The target was a DUF2218 domain-containing protein from Rothia, and the sequence used may cover just one domain of it.

Target sequence: MSDYPAPETLHHTSRAVVETSRPQRYVKQMVSHMGRKIPIEQIPGGHRLTFNRDNVFRGYADLLVDDAQDDAARLLLLAYGTDAQNLTAVERALGNHLERFGEREGLKVNFS

The binder began as this 82-residue minibinder: PIEEIIEGIEAALEMWPDMDIEDFITQIRLVVEDDLDPNDPEGRELRRLVLDFLEFLRKNAGSNKDKALEYIQQFLAFLKSQ

Predicted structure:
């Protein structure tokens, strides 16, 4: 289904960089859990989540792994919203899930 | 290695209200696959123990989350006693 605007047309955006020793595990966990609720597609470098719950399209999130170096791997989170309120909703959904999965490692997600 | 499994289970339980039992099983399989070295005999034995528990959980709890949680807490207590 391609009924939604292309991500590049959404002008409310933010990003977070999360350093972690196990980025692939968190990606797999988030994709498995959140994919039960919302559409997820593979994209270069990771996954795109479509925040369309309850037939209300709020935006997208890209969950990307930058692991060119073994122990310097990072998660890059790109959030896209149809407006500022929806951008915040996307940020909270993505950030809260990752912080919960990574609580023992002390992961903090800060969008800017 | 056993601390990694304990941490993985505890992290998944913080999400428990938002999970069904199969989601939980999948989450723990991912922890096992990523955190245990299949070339280490202790890692292999722990992997076997955890996967056997997950099969027991599926077989004996079905979709009953209250029963599943009871079994998970018992397994956690066992792991912590090792």
């Amino acid at each position: 289904m391609s009924d939604y605007p292309a991500p590049e047309t959404l002008h409310h955006t933010s990003r977070a960089v999360v350093e972690t020793s196990r980025p692939q595990r968190y990606v797999k966990q988030m994709v498995s859990h959140m994919g039960r609720k919302i559409p997820i597609e593979q994209i270069p470098g990771g996954h795109r989540l479509t925040f369309n719950r309850d037939n209300v399209f709020r935006g997208y999130a890209d969950l990307l792994v930058d692991d060119a170096q073994d122990d310097a791997a990072r998660l890059l989170l790109l959030a896209y919203g149809t407006d500022a309120q929806n951008l915040t909703a996307v940020e909270r959904a993505l950030g809260n899930h990752l912080e919960r999965f990574g609580e023992r490692e002390g992961l903090k997600v800060n969008f800017s | 290695p056993i601390e990694e499994i304990i941490e993985g289970i505890e992290a998944a339980l913080e999400m428990w209200p938002d999970m069904d039992i199969e989601d939980f099983i999948t989450q723990i399989r991912l922890v096992v696959e990523d955190d245990l070295d299949p070339n280490d005999p202790e890692g292999r034995e722990l992997r076997r123990l955890v996967l056997d528990f997950l099969e027991f959980l599926r077989k004996n709890a079905g979709s009953n989350k209250d029963k599943a949680l009871e079994y998970i807490q018992q397994f956690l207590a066992f792991l912590k006693s090792q």

The site on the target was largely helical and rich in positive charge. One stretch ran from R22, in a loop, through R25, K28, Q29 and H33 to R36 and K37, and another supplied H97, R100, F101, E103 and R104. The binder faced them with its first two helices, and all mutations below were in the binder. Every structure and binding effect described here was computed, not measured.

## Candidate 1: position 14

The first mutation was E to R at position 14, in helix 1, where the glutamate lay near the target's like-charged E103. The change was predicted to stabilize the complex, and this became the working design. R14 packed against E103 and formed a salt bridge, probably turning repulsion into attraction. The binder's T26 also gained a hydrogen bond to target R36.

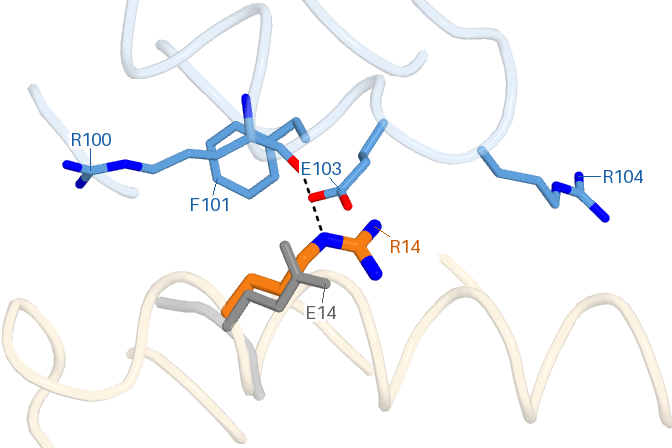
E to R at position 14 near target E103 and R100, with the old side chain gray, the new one orange and target residues blue. Dashes in these pictures mark polar contacts in a single prediction; the description keeps to bonds found in a majority of the models.

## Candidate 2: position 26

In helix 2, T to Y at position 26 replaced the threonine bonded to target R36. The computed effect was neutral, so threonine stayed. The tyrosine rested on target S32 while the binder's D20 formed a salt bridge with R36, perhaps offsetting the lost bond.

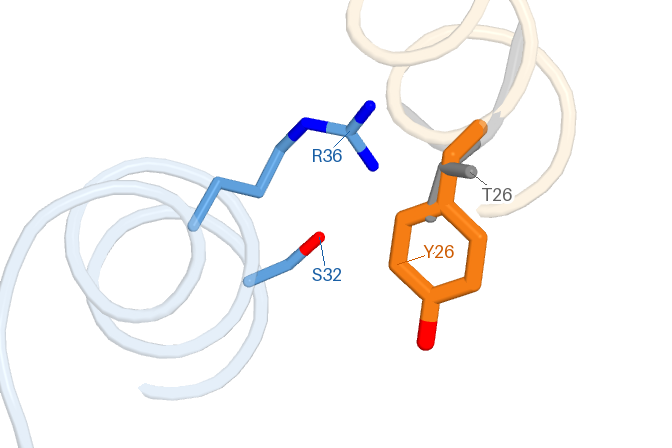
T to Y at position 26, with target S32 and R36.

## Candidate 3: positions 4, 18 and 34

This candidate combined E to L at position 4, D to E at position 18 and D to S at position 34. On the target, E4 had paired with R22 and R104, D18 had paired with R100 and hydrogen-bonded to K37 through backbone, and D34 had met R25 and K28. Predicted binding was about the same, and none was kept.

L4 lay against R104, and S34 touched only R25. E18 formed salt bridges with K37 and R100 and a hydrogen bond to H97. Gains and losses may have cancelled.

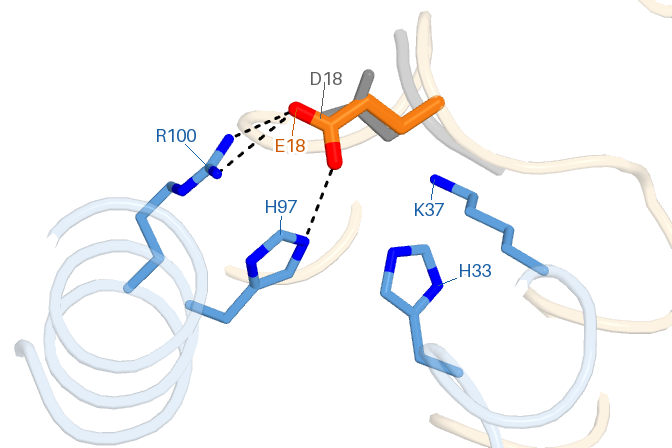
D to E at position 18, with target H33, K37, H97 and R100.

## Candidate 4: positions 18 and 19

D to H at position 18 came with M to N at position 19. The aspartate had engaged target K37 and R100, while the methionine, in a loop, only grazed target H33. The pair brought a large predicted loss and was dropped. No reliable bound arrangement emerged. Removing an acid beside basic residues could have contributed, but neither mutation was tested alone.

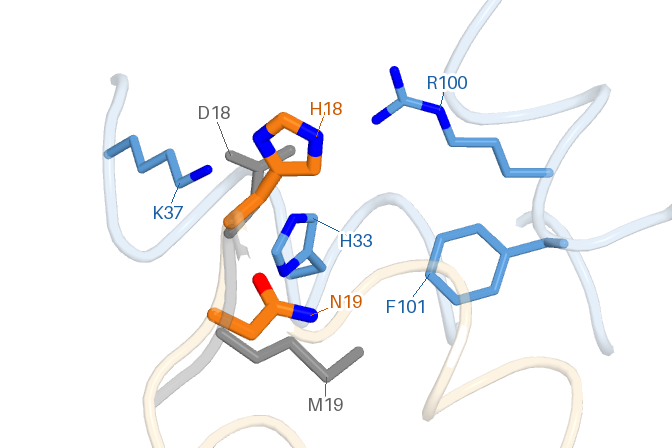
D to H at position 18 and M to N at position 19, overlaid on the earlier pose near target H33, K37, R100 and F101.

## Candidate 5: positions 4, 14 and 23

The mutations were E to Y at position 4, R to H at position 14 and D to Y at position 23. E4 had paired with target R22 and R104, and R14 with target E103. D23, in helix 2, had packed against target H33 and R36, hydrogen-bonding to the first and forming a salt bridge with the second.

The set was computed to be strongly unfavorable and was discarded. The binder could not be placed with confidence, possibly because so much charge pairing disappeared at once.

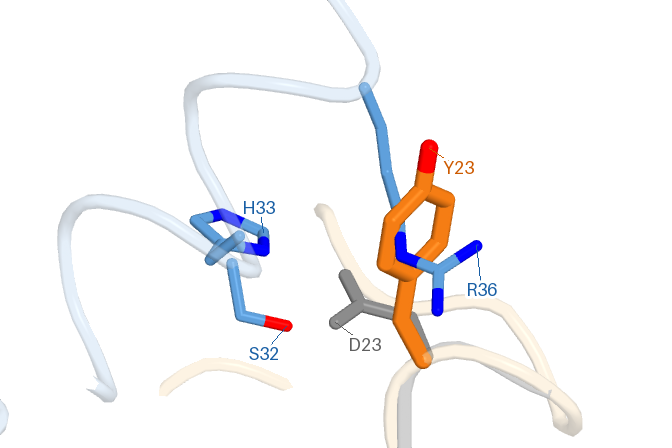
D to Y at position 23, superimposed on the earlier pose beside target S32, H33 and R36.

## Candidate 6: position 23

D to E at position 23 lengthened the acid that held target H33 and R36. This was predicted to destabilize the complex, so aspartate remained. E23 made the same kinds of contact, though the binder's T26 lost its bond to R36. Since candidate 2 had tolerated losing that bond, the longer side chain may simply have fitted less well.

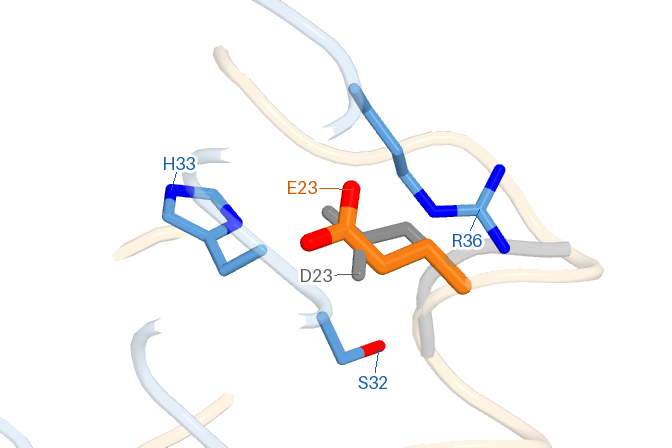
D to E at position 23, with target S32, H33 and R36.

## Candidate 7: position 30

L to I at position 30 altered a helix 2 residue lying against target K28 and Q29. The result was a predicted gain, and isoleucine entered the working design. It touched the same residues, so the contacts did not explain the gain, although its earlier branch point may have suited the surface.

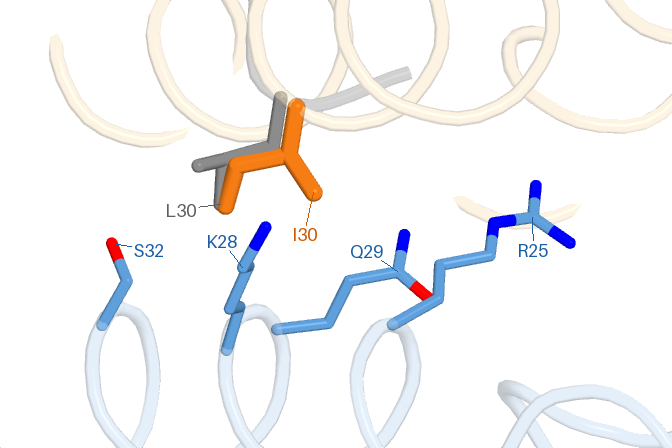
L to I at position 30, with target R25, K28, Q29 and S32.

## Candidate 8: position 18

D to E at position 18 was now tried alone, where the aspartate had a salt bridge with target R100. It made no clear difference to predicted binding and was not adopted. E18 kept R100 and also reached target K37 and H97. The cost of ordering a more flexible side chain may have balanced these additions.

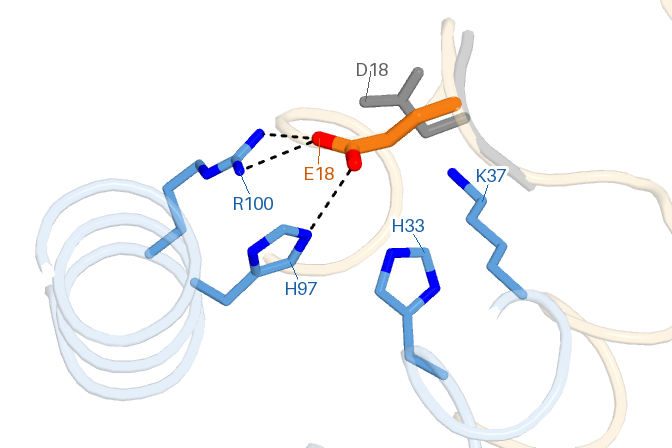
D to E at position 18, beside target H33, K37, H97 and R100.

## Candidate 9: position 34

D to E at position 34 extended a helix 2 acid that leaned on target R25 and paired with target K28. The mutation was computed to be favorable and was carried forward. E34 retained those contacts and also packed along K28, while the binder's D35 settled against R25. The extra methylene probably added packing without sacrificing the charge pair.

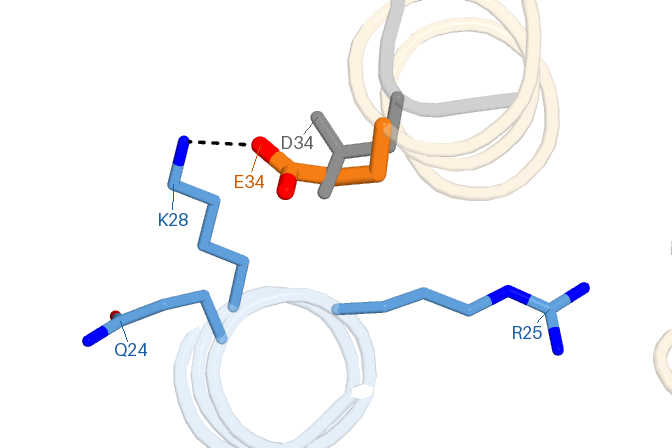
D to E at position 34, with target Q24, R25 and K28.

## Candidate 10: positions 23 and 34

D to L at position 23 was paired with E to K at position 34. The former acid had held target H33 and R36, and the latter target R25 and K28. A large predicted loss ruled the pair out, and no trustworthy bound structure was obtained. Removing one negative charge and reversing another probably suited this basic surface poorly, though their separate effects were unknown.

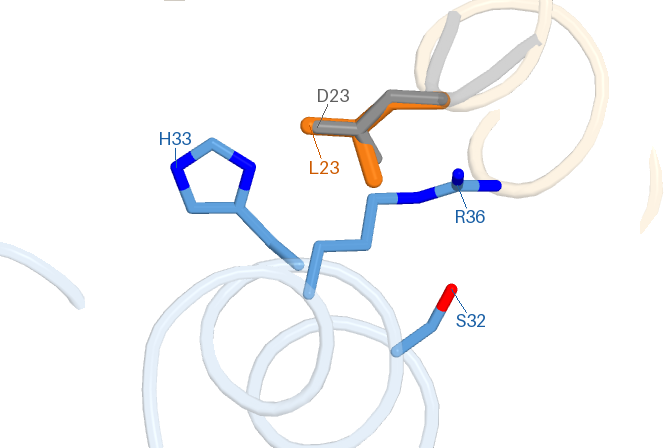
D to L at position 23, laid onto the earlier pose with target S32, H33 and R36.

## Candidate 11: positions 7 and 12

Helix 1 received E to D at position 7 and A to S at position 12. E7 had paired with target R25 and packed on target R104, whereas A12 had no lasting target contact. Together they were predicted to stabilize the complex, and both joined the working design.

D7 kept the old contacts and added a salt bridge with target R22, while S12 stayed off the interface. The binder's E4 gained a bridge to R25, and its D35 lost its R22 bridge and R25 packing. This rearranged charge network may have helped, but neither mutation could be credited individually.

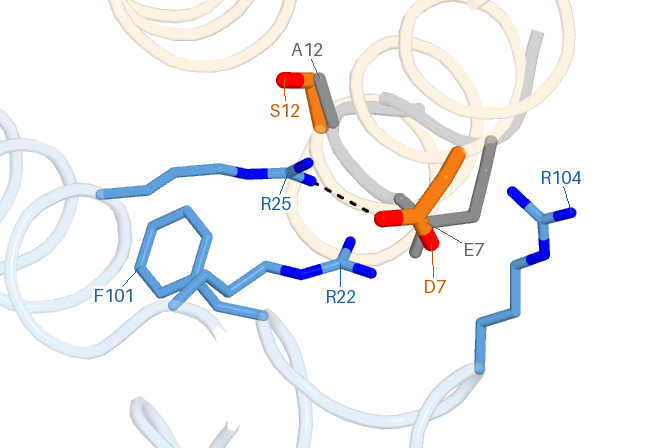
E to D at position 7 and A to S at position 12, with target R22, R25, F101 and R104.

## Candidate 12: position 18

D to E at position 18 returned, with the aspartate now only brushing target H33, K37 and R100. The computed outcome was essentially unchanged, and aspartate stayed. E18 hydrogen-bonded to target H33 and H97 and paired with K37 and R100, so added polar contacts did not guarantee a predicted gain.

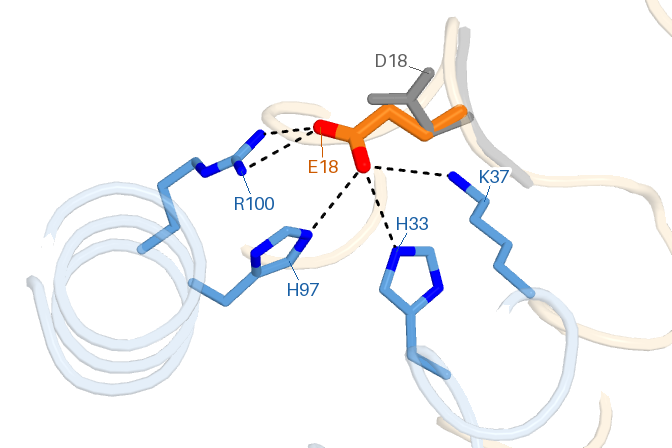
D to E at position 18, among target H33, K37, H97 and R100.

## Candidate 13: position 11

A to G at position 11 removed a helix 1 methyl group that rested on target F101. The prediction was neutral, leaving the working design as it was. G11 only skimmed target R100 and F101. The binder's M15 reached target H97, its D35 recovered its contacts with R22 and R25, and its E4 lost R25. These shifts may have evened out.

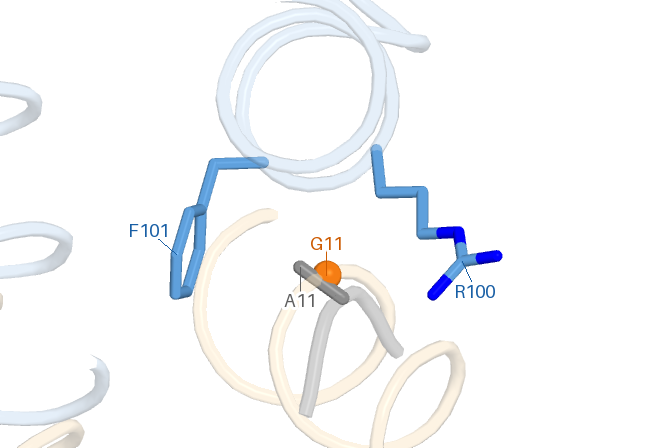
A to G at position 11, with target R100 and F101.

## Candidate 14: position 60

N to Q at position 60 changed a helix 3 residue with no persistent target contact. Predicted binding hardly moved, and asparagine was retained. The glutamine also stayed clear of the target, which likely explained the result.

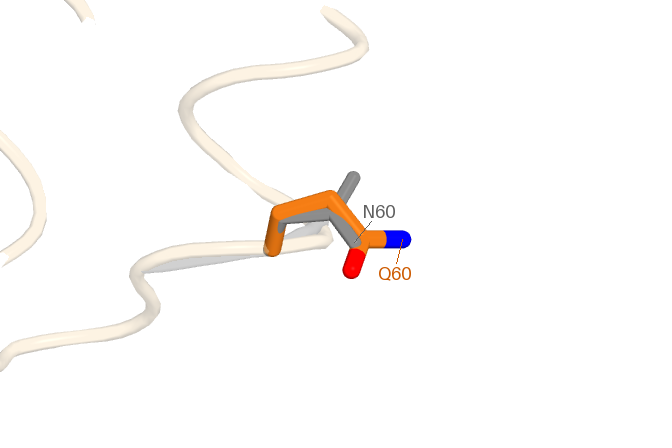
N to Q at position 60, with no target residue near enough to draw.

## Candidate 15: positions 11, 15 and 18

This candidate joined A to G at position 11, M to L at position 15 and D to E at position 18. On the target, A11 had touched F101, M15 had packed against R100 and F101, and D18 had lightly met H33, K37 and R100. The combination was computed to be favorable and became the working design.

G11 made little contact, while L15 packed against H97, R100 and F101. E18 packed and hydrogen-bonded with H33 and H97 and paired with K37. The binder's M19 reached F101, and its D35 regained R22. The glycine and glutamate had each been neutral alone, so the gain may have come from leucine or from the three fitting together.

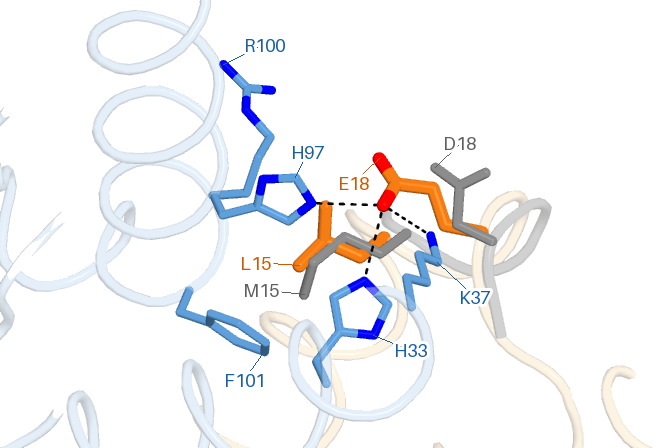
D to E at position 18 and M to L at position 15, with target H33, K37, H97, R100 and F101.

## Candidate 16: position 11

G to Q at position 11 put a side chain where glycine had scarcely touched target R100 and F101. It was predicted to destabilize the complex strongly and was rejected. Q11 packed on target E103 and R104, and the binder's E4 paired with R104. However, D7 lost its bridge to target R25, R14 its hydrogen bond to the target R100 backbone, and E18 its packing on target H97. A space that accepted alanine or glycine was probably too tight for glutamine.

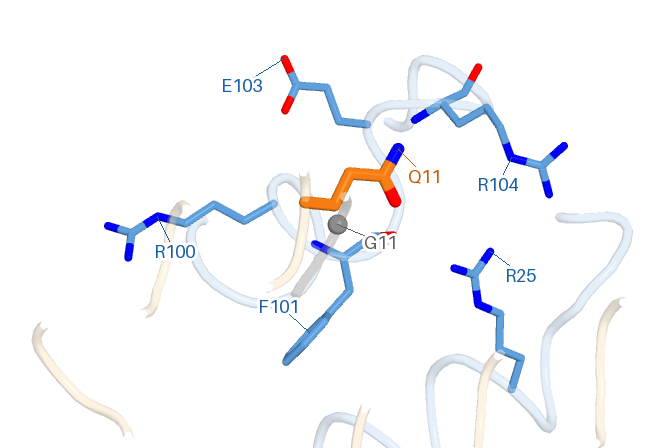
G to Q at position 11, with target R25, R100, F101, E103 and R104.

## Candidate 17: positions 8, 23 and 35

G to M at position 8 accompanied D to E at position 23 and D to N at position 35. G8 had grazed target R25, D23 had held target H33 and R36, and D35 had paired with target R22 and R25. The predicted loss was large, and none was kept.

M8 reached target Q29 and E23 preserved the aspartate's contacts, but N35 made no steady contact and the binder's E34 came off R25. E23 had already been unfavorable alone, and the lost charge or added bulk may have deepened the loss.

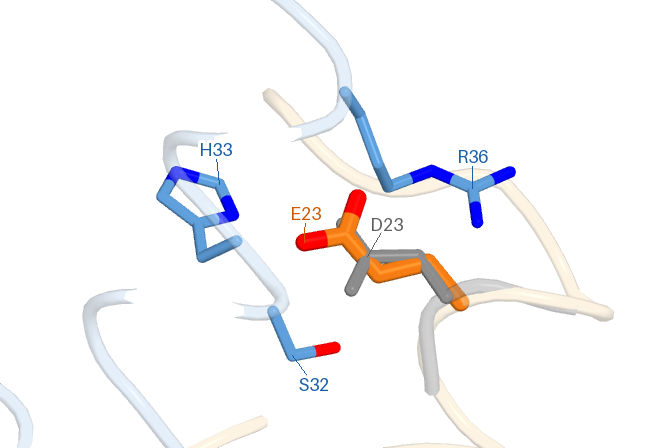
D to E at position 23, beside target S32, H33 and R36.

## Candidate 18: position 15

L to F at position 15 enlarged the residue nestled against target H97, R100 and F101. Computation found this strongly unfavorable, so leucine stayed. F15 additionally touched target H33, but the binder's E18 lost H97 and its M19 lost F101. The rigid ring probably crowded its neighbors where methionine and leucine had fitted.

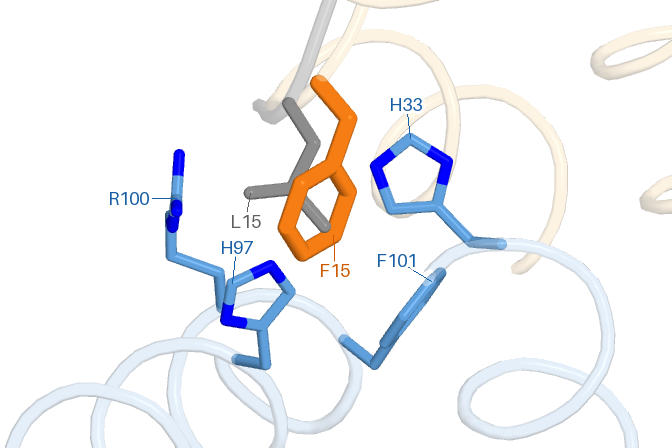
L to F at position 15, with target H33, H97, R100 and F101.

## Candidate 19: position 23

D to Y at position 23, this time alone, replaced the acid bound to target H33 and R36. It produced a large predicted loss and was set aside. Y23 packed and hydrogen-bonded with R36, but the salt bridge and H33 contacts vanished. Elsewhere, the binder's E18 lost packing on target H97, T26 its bond to R36, and D35 its bridge to target R22. Taken with the glutamate result, this suggested a need for both negative charge and short reach.

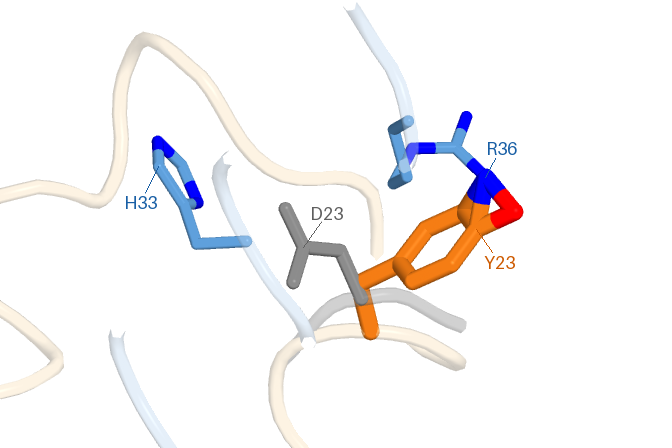
D to Y at position 23, with target H33 and R36.

## What the predictions favored

The best design was candidate 15, with a confidently modelled interface and a large predicted gain over the start.

Final sequence: PIEEIIDGIEGSLRLWPEMDIEDFITQIRIVVEEDLDPNDPEGRELRRLVLDFLEFLRKNAGSNKDKALEYIQQFLAFLKSQ

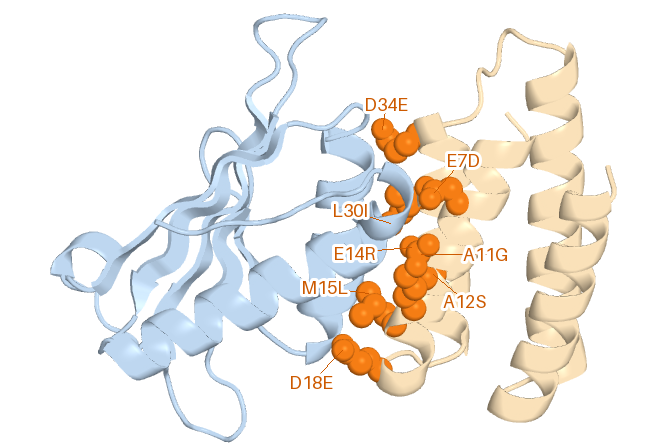
The final complex, with the target pale blue, the binder pale orange and side chains that differ from the start as orange spheres.

The predictions favored acids facing the target's basic residues: binder E4, D7 and D35 around R22 and R25, E34 at K28, E18 near K37, and D23 at H33 and R36. Length mattered locally, with aspartate preferred at 23, glutamate preferred at 34 and either tolerated at 18. Opposite the target's acidic E103, position 14 favored arginine.

Among these charges, the favored packing came from binder L15 and M19 around target F101, I30 against K28 and Q29, and V31 on R25, with binder Q27 hydrogen-bonding to Q29. Position 11 did best kept small. The predictions argued against a long side chain at 11, an aromatic ring at 15, any tested replacement of D23, and combinations that stripped charge from the acids at 18, 23 or 35.